Substitutions in a minibinder against an EexN family lipoprotein

The target was an EexN family lipoprotein from Enterobacterales.

Target sequence: MKKTLVTLIFIPLFLLTGCEDKYSKEWFIKNHDEMIAKYTECLLDHSWSEQICQNAKNAMKQERGQPDVEKGRKAAFDALKKQIATQKVPDLNHF

Starting binder sequence: SKREIVLRYIRRIVRYVRAAGGPAARYSDDFMIEEATEVALTILDETGNVELAVANARHILAPQ

The predicted pose of the binder on its target:
Amino acid sequence: MKKTLVTLIFIPLFLLTGCEDKYSKEWFIKNHDEMIAKYTECLLDHSWSEQICQNAKNAMKQERGQPDVEKGRKAAFDALKKQIATQKVPDLNHF
Amino acid sequence: SKREIVLRYIRRIVRYVRAAGGPAARYSDDFMIEEATEVALTILDETGNVELAVANARHILAPQ
């Protein structure tokens, strides 16, 4: 029997998830933990120029009001306050 | 007041970004202005530092 037709592994996740959708606004709306984590990272790093950060922020704005989202947003700003107290706020090299 | 100075700078940044157009203009919609303002006022409240507050708002509204 010829073995040249053997397919080693089918990974439907890569085909079905659409890697182009990951980190989209719509993806973050469906993945609150990742939305909150990315939002927080962007807030602390001041990386709002990154499209991923814009998507997380737009998703956060839409999803506000839900208990998990409000708690996550509050925690993000608490972290920002702590960062400011330690003088670790990122500097913009172009100022 | 320091708060008024920060808000005035934010308005100037928004005017500049909107005049420049292109991809940068998407960072000056009402949603982005609200967020940049909240960040800047949080920094101003915690530090008293107008320059730092404005720098952060500028980074949000006119990223490089």

All structures and outcomes described here were predicted by computation, not measured.

1. For predicted binding, the binder substitution M32D was neutral. It replaced a flexible hydrophobic side chain in helix 3 with a short acid. Neither version could be placed reliably on the target, and the starting design remained the running best.

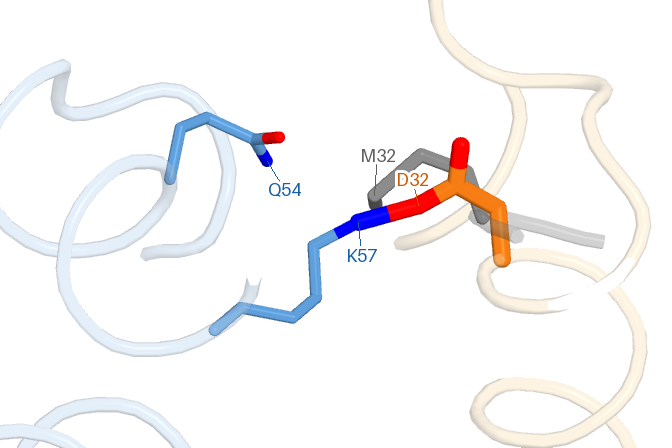
M32D near target Q54 and K57, with the old side chain in gray, the new one in orange and target residues in blue. These views use one predicted model apiece and draw its polar contacts as dashes; the discussion ignores those that don't recur across predictions.

2. The variant carrying E46S matched the running best in predicted binding. Trading this helix 3 acid for a small hydroxyl left the binding mode unresolved, and the substitution was not kept.

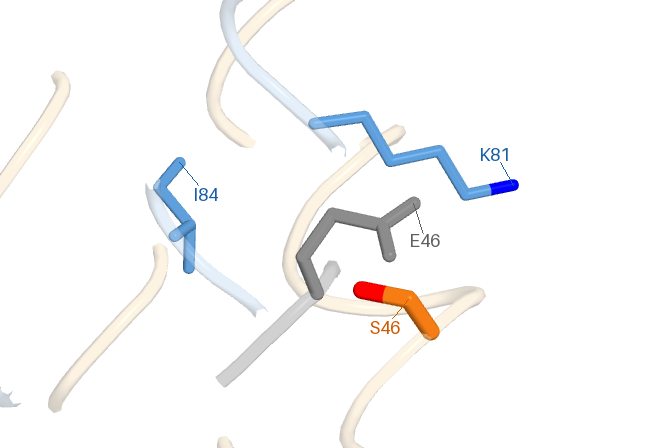
E46S near target K81 and I84.

3. In a word, the prediction for V39W with I60F was worse. Aromatic rings replaced branched side chains in helices 3 and 4. With no dependable pose before or after, contacts could not explain the decline, and both were dropped.

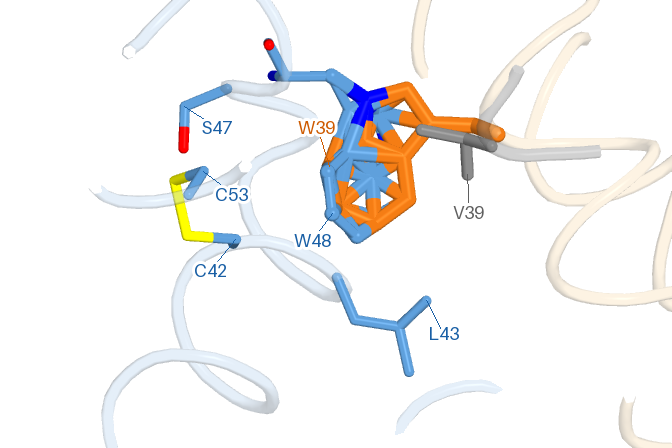
V39W, with the old binder laid onto the new pose, near target C42, L43, S47, W48 and C53.

4. M32G with I60E was predicted to come out ahead of the running best. A defined pose emerged, in which E60 in helix 4 lay against target W48 and hydrogen-bonded to it, while G32 only grazed target K57. The new hydrogen bond may have helped settle the binder, but the two effects could not be separated. Both substitutions were carried forward.

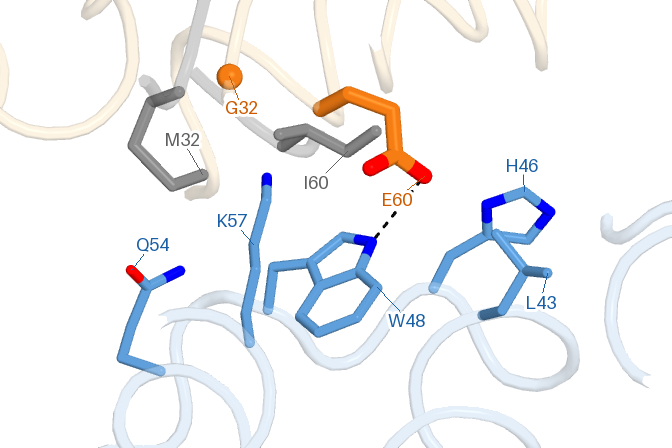
M32G and I60E with target L43, H46, W48, Q54 and K57.

5. For predicted binding, E46K with P63E was strongly detrimental. E46 had rested against target K81 and I84, and loop residue P63 against target W48 and S49. The variant had no reliable pose. A lysine facing target K81 may have been repelled, though losing the rigid proline could also have mattered.

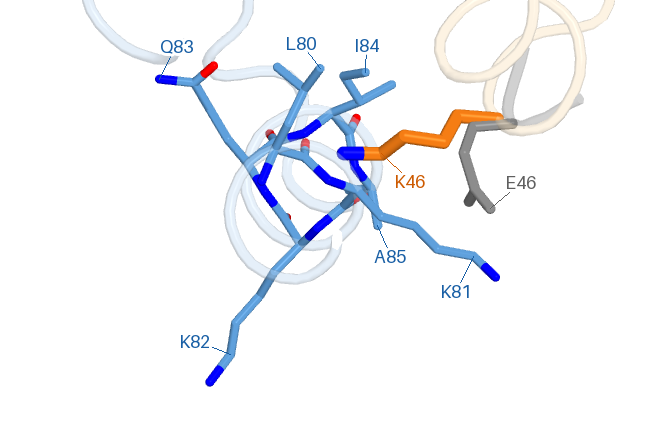
E46K, with the variant laid onto the earlier pose, beside target residues L80 to A85.

6. The binder carrying I43K and Q64H fell far short of the running best in predicted binding. I43 in helix 3 had packed against target I84, whereas terminal Q64 had only brushed target S49 and F95. The pose became uncertain, plausibly because a charge disrupted a hydrophobic contact, although neither substitution was tried alone.

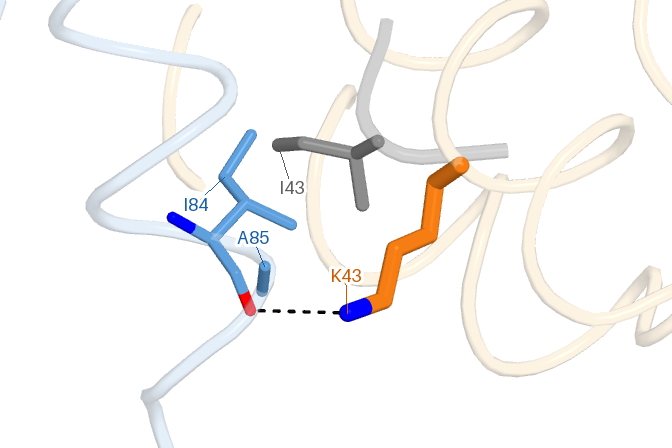
I43K near target I84 and A85.

7. The prediction for A62V was, in a word, neutral. Neither alanine nor valine at this loop position kept a steady contact with the target, so the extra bulk apparently had nothing to engage. The running best retained A62.

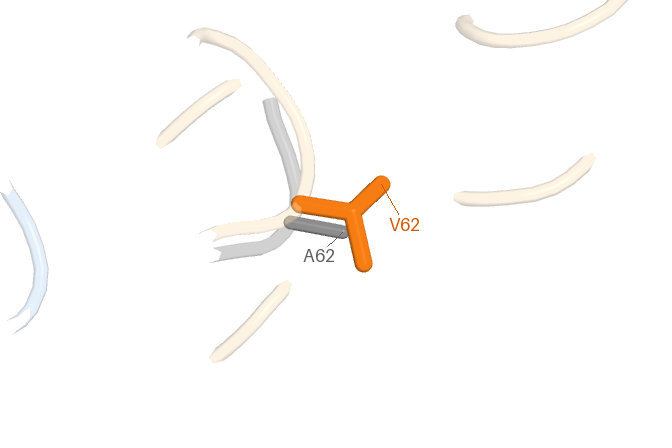
A62V, with no target residue close enough to be drawn.

8. I43V with E60I was expected to finish ahead of the running best. The smaller V43 still reached target I84. Restored I60 gave up the hydrogen bond to target W48 but stayed against its ring, and binder E35 lost contact with target K57. That hydrogen bond was evidently dispensable here, and a nonpolar partner may have suited the tryptophan, but either substitution could have supplied the gain. Both were kept.

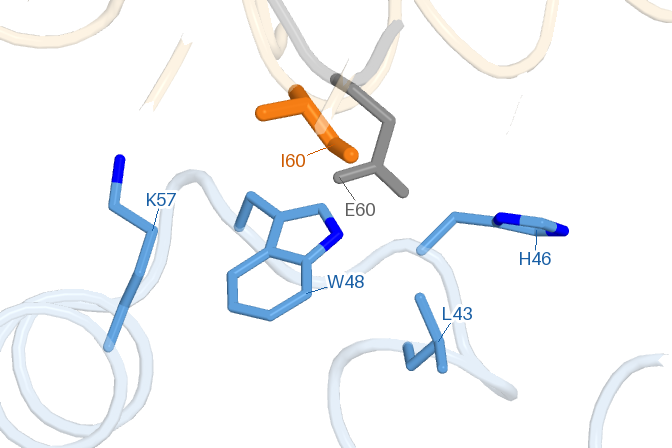
E60I with target L43, H46, W48 and K57.

9. For modelled binding, H59F with I60Y was detrimental. H59 in helix 4 had packed against target H46 and F95, whereas F59 made only glancing contact with target H46 and W48. Y60 stayed on target W48, reached target K57 and hydrogen-bonded to target Y39. Poorer packing at position 59 may have outweighed these additions, or two large neighboring rings may have fitted badly.

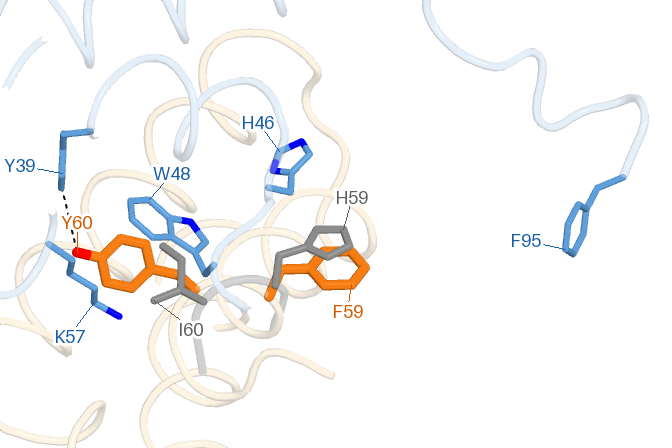
H59F and I60Y with target Y39, H46, W48, K57 and F95.

10. The variant carrying T42D and A62V far outperformed the running best in predicted binding. T42 in helix 3 had leaned on target L80 and K81, and D42 now formed a salt bridge with that lysine. Where A62 had lacked a steady partner, V62 made a backbone hydrogen bond to target H46. The pose also shifted: binder Y9 met target L92, binder R26 met target Q54, and binder Y27 moved from target Q54 to W48. Binder D29 lost its salt bridge to target K61, and binder V43 left target I84. The earlier neutrality of A62V hinted that the charge pair mattered, but that result came from another background, so the credit stayed with the pair. Both were carried forward.

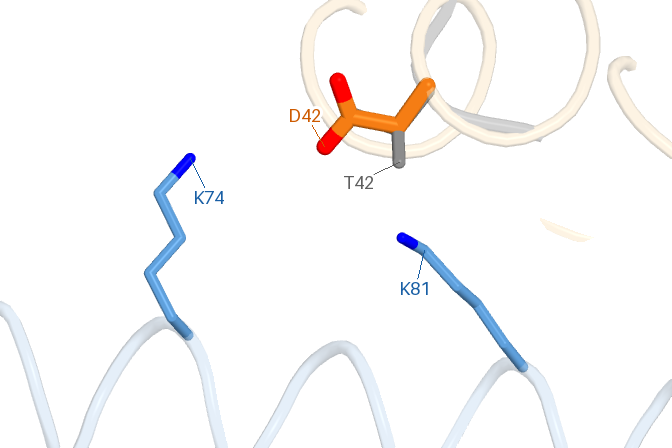
T42D, with the old binder laid onto the new pose, near target K74 and K81.

11. In a word, the prediction for G32M was better. Glycine had made no lasting contact, while the restored methionine packed against target W48 and K57. Its long nonpolar chain probably suited the tryptophan ring and the lysine's hydrocarbon stem in this pose, and methionine also favors a helix more than glycine does. Elsewhere, binder Y16 reached target F95 and binder R58 hydrogen-bonded to the backbone of target H94. Binder R26 left target Q54, and binder E34 lost a salt bridge with target R64. This variant became the running best.

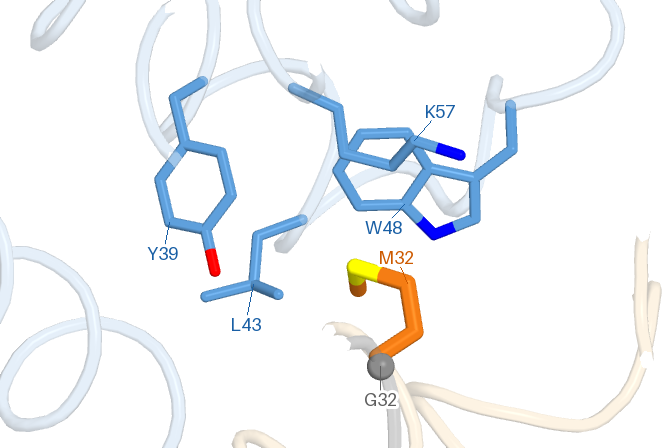
G32M with target Y39, L43, W48 and K57.

12. A55I with Q64L was predicted to land far behind the running best. A55 in helix 4 had lightly touched target I84 and V89, and Q64 had rested on target H46. No trustworthy pose remained. Isoleucine may have been too large for the space, but the terminal substitution could have contributed too.

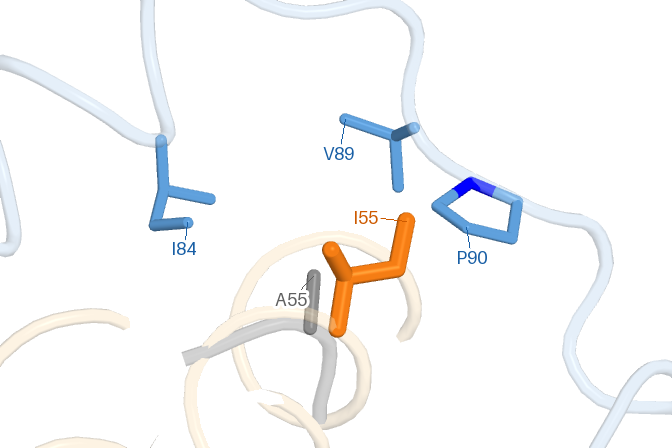
A55I, with the variant laid onto the earlier pose, near target I84, V89 and P90.

13. For computed binding, E35D was neutral. E35 in helix 3 had hydrogen-bonded to target Y39, lain against target F77 and formed salt bridges with target R64 and R73. The shorter D35 kept all but the bridge to R64, and binder D42 gained one to target K74, perhaps in compensation. The running best kept E35.

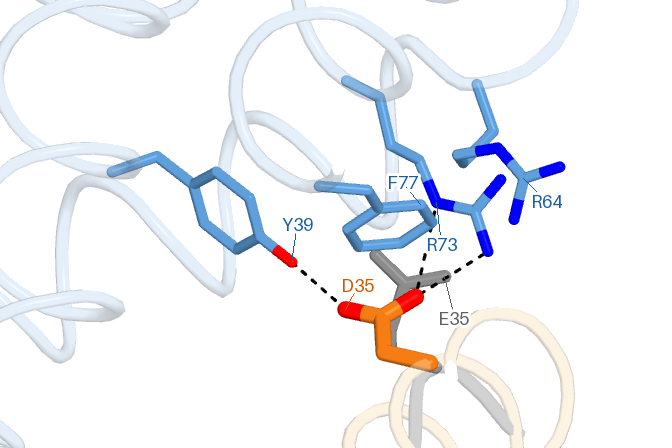
E35D with target Y39, R64, R73 and F77.

14. The binder carrying E38A and L52F greatly underperformed the running best in predicted binding. E38 in helix 3 had formed a salt bridge with target R73 and packed against target F77, while L52 in helix 4 had skimmed target I84, A85 and V89. The variant could not be placed with confidence. Loss of the charge pair, crowding by the new ring, or both could have been responsible.

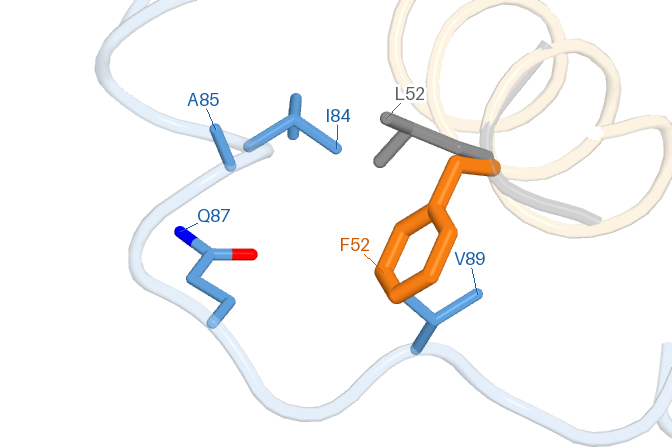
L52F, with the variant laid onto the earlier pose, near target I84, A85, Q87 and V89.

15. Put briefly, the prediction for N56Y was much worse. N56 in helix 4 had sat against target I84. In a different pose, Y56 touched target L43, H46 and L80 and hydrogen-bonded to target W48 and the backbone of target L43. The large ring presumably won these local contacts at the cost of a better overall arrangement.

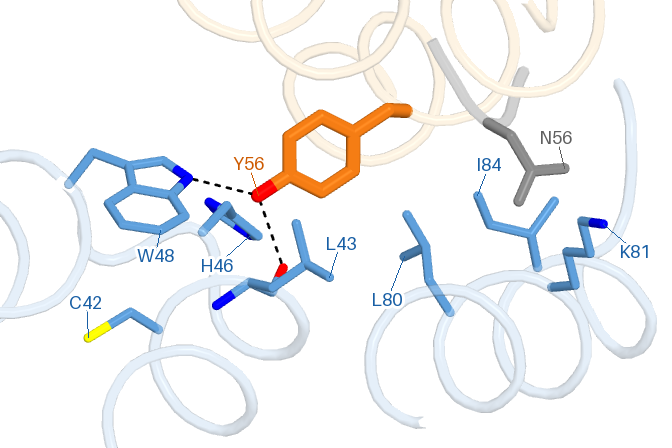
N56Y with target C42, L43, H46, W48, L80, K81 and I84.

16. V43K with H59L was expected to trail the running best by a wide margin. Binder V43 had contacted target K81, and H59 had hydrogen-bonded to the backbone of target L43 and L44 while packing against target L80 and I84. The variant lacked a clear pose. Lysine would bring like charges together, and a leucine side chain cannot form hydrogen bonds, so either could have caused the decline.

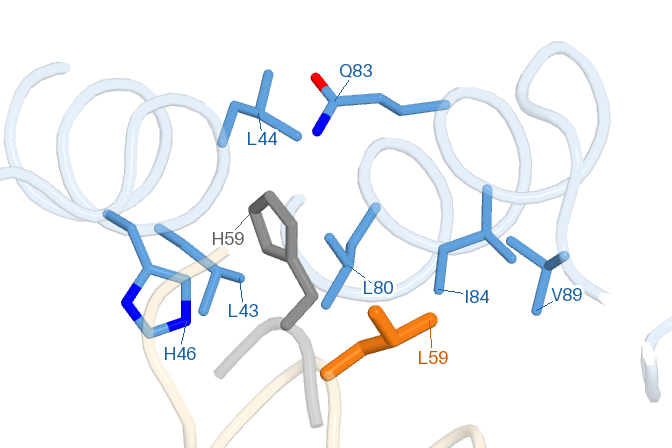
H59L with target L43, L44, H46, L80, Q83, I84 and V89.

The best design overall was variant 11. It differed from the start by T42D, I43V and A62V, ranked far above it in predicted binding, and had a confidently modelled interface.

Final binder sequence: SKREIVLRYIRRIVRYVRAAGGPAARYSDDFMIEEATEVALDVLDETGNVELAVANARHILVPQ

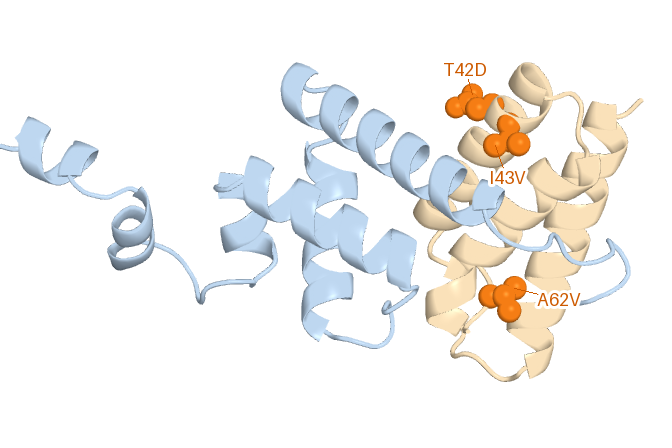
The final complex, with the target in pale blue, the binder in pale orange and side chains that differ from the start as orange spheres.

Against this target, the predictions favored an acidic face on binder helix 3. E35 and E38 paired with target R73 and lay against target F77, with aspartate serving about as well at position 35. Binder D42 and E46 paired with target K81, and D29 in the preceding loop with target K57.

They also favored moderately sized nonpolar side chains beside those charges: binder M32 on target W48 and K57, V39 and V43 on target K81, and I60 on target L43 and L80. Histidine suited binder position 59, where it combined packing with hydrogen bonds to the target backbone, and binder residues 62 to 64 gathered around target H46. Binder helix 1, together with V50, E51, V54 and R58, held the target's tail from L92 to F95.

The predictions most clearly disfavored tyrosine at binder position 56. Evidence from paired substitutions also argued against lysine at 43 or 46, bulkier side chains at 39, 52, 55 or 60, and giving up E38 or H59.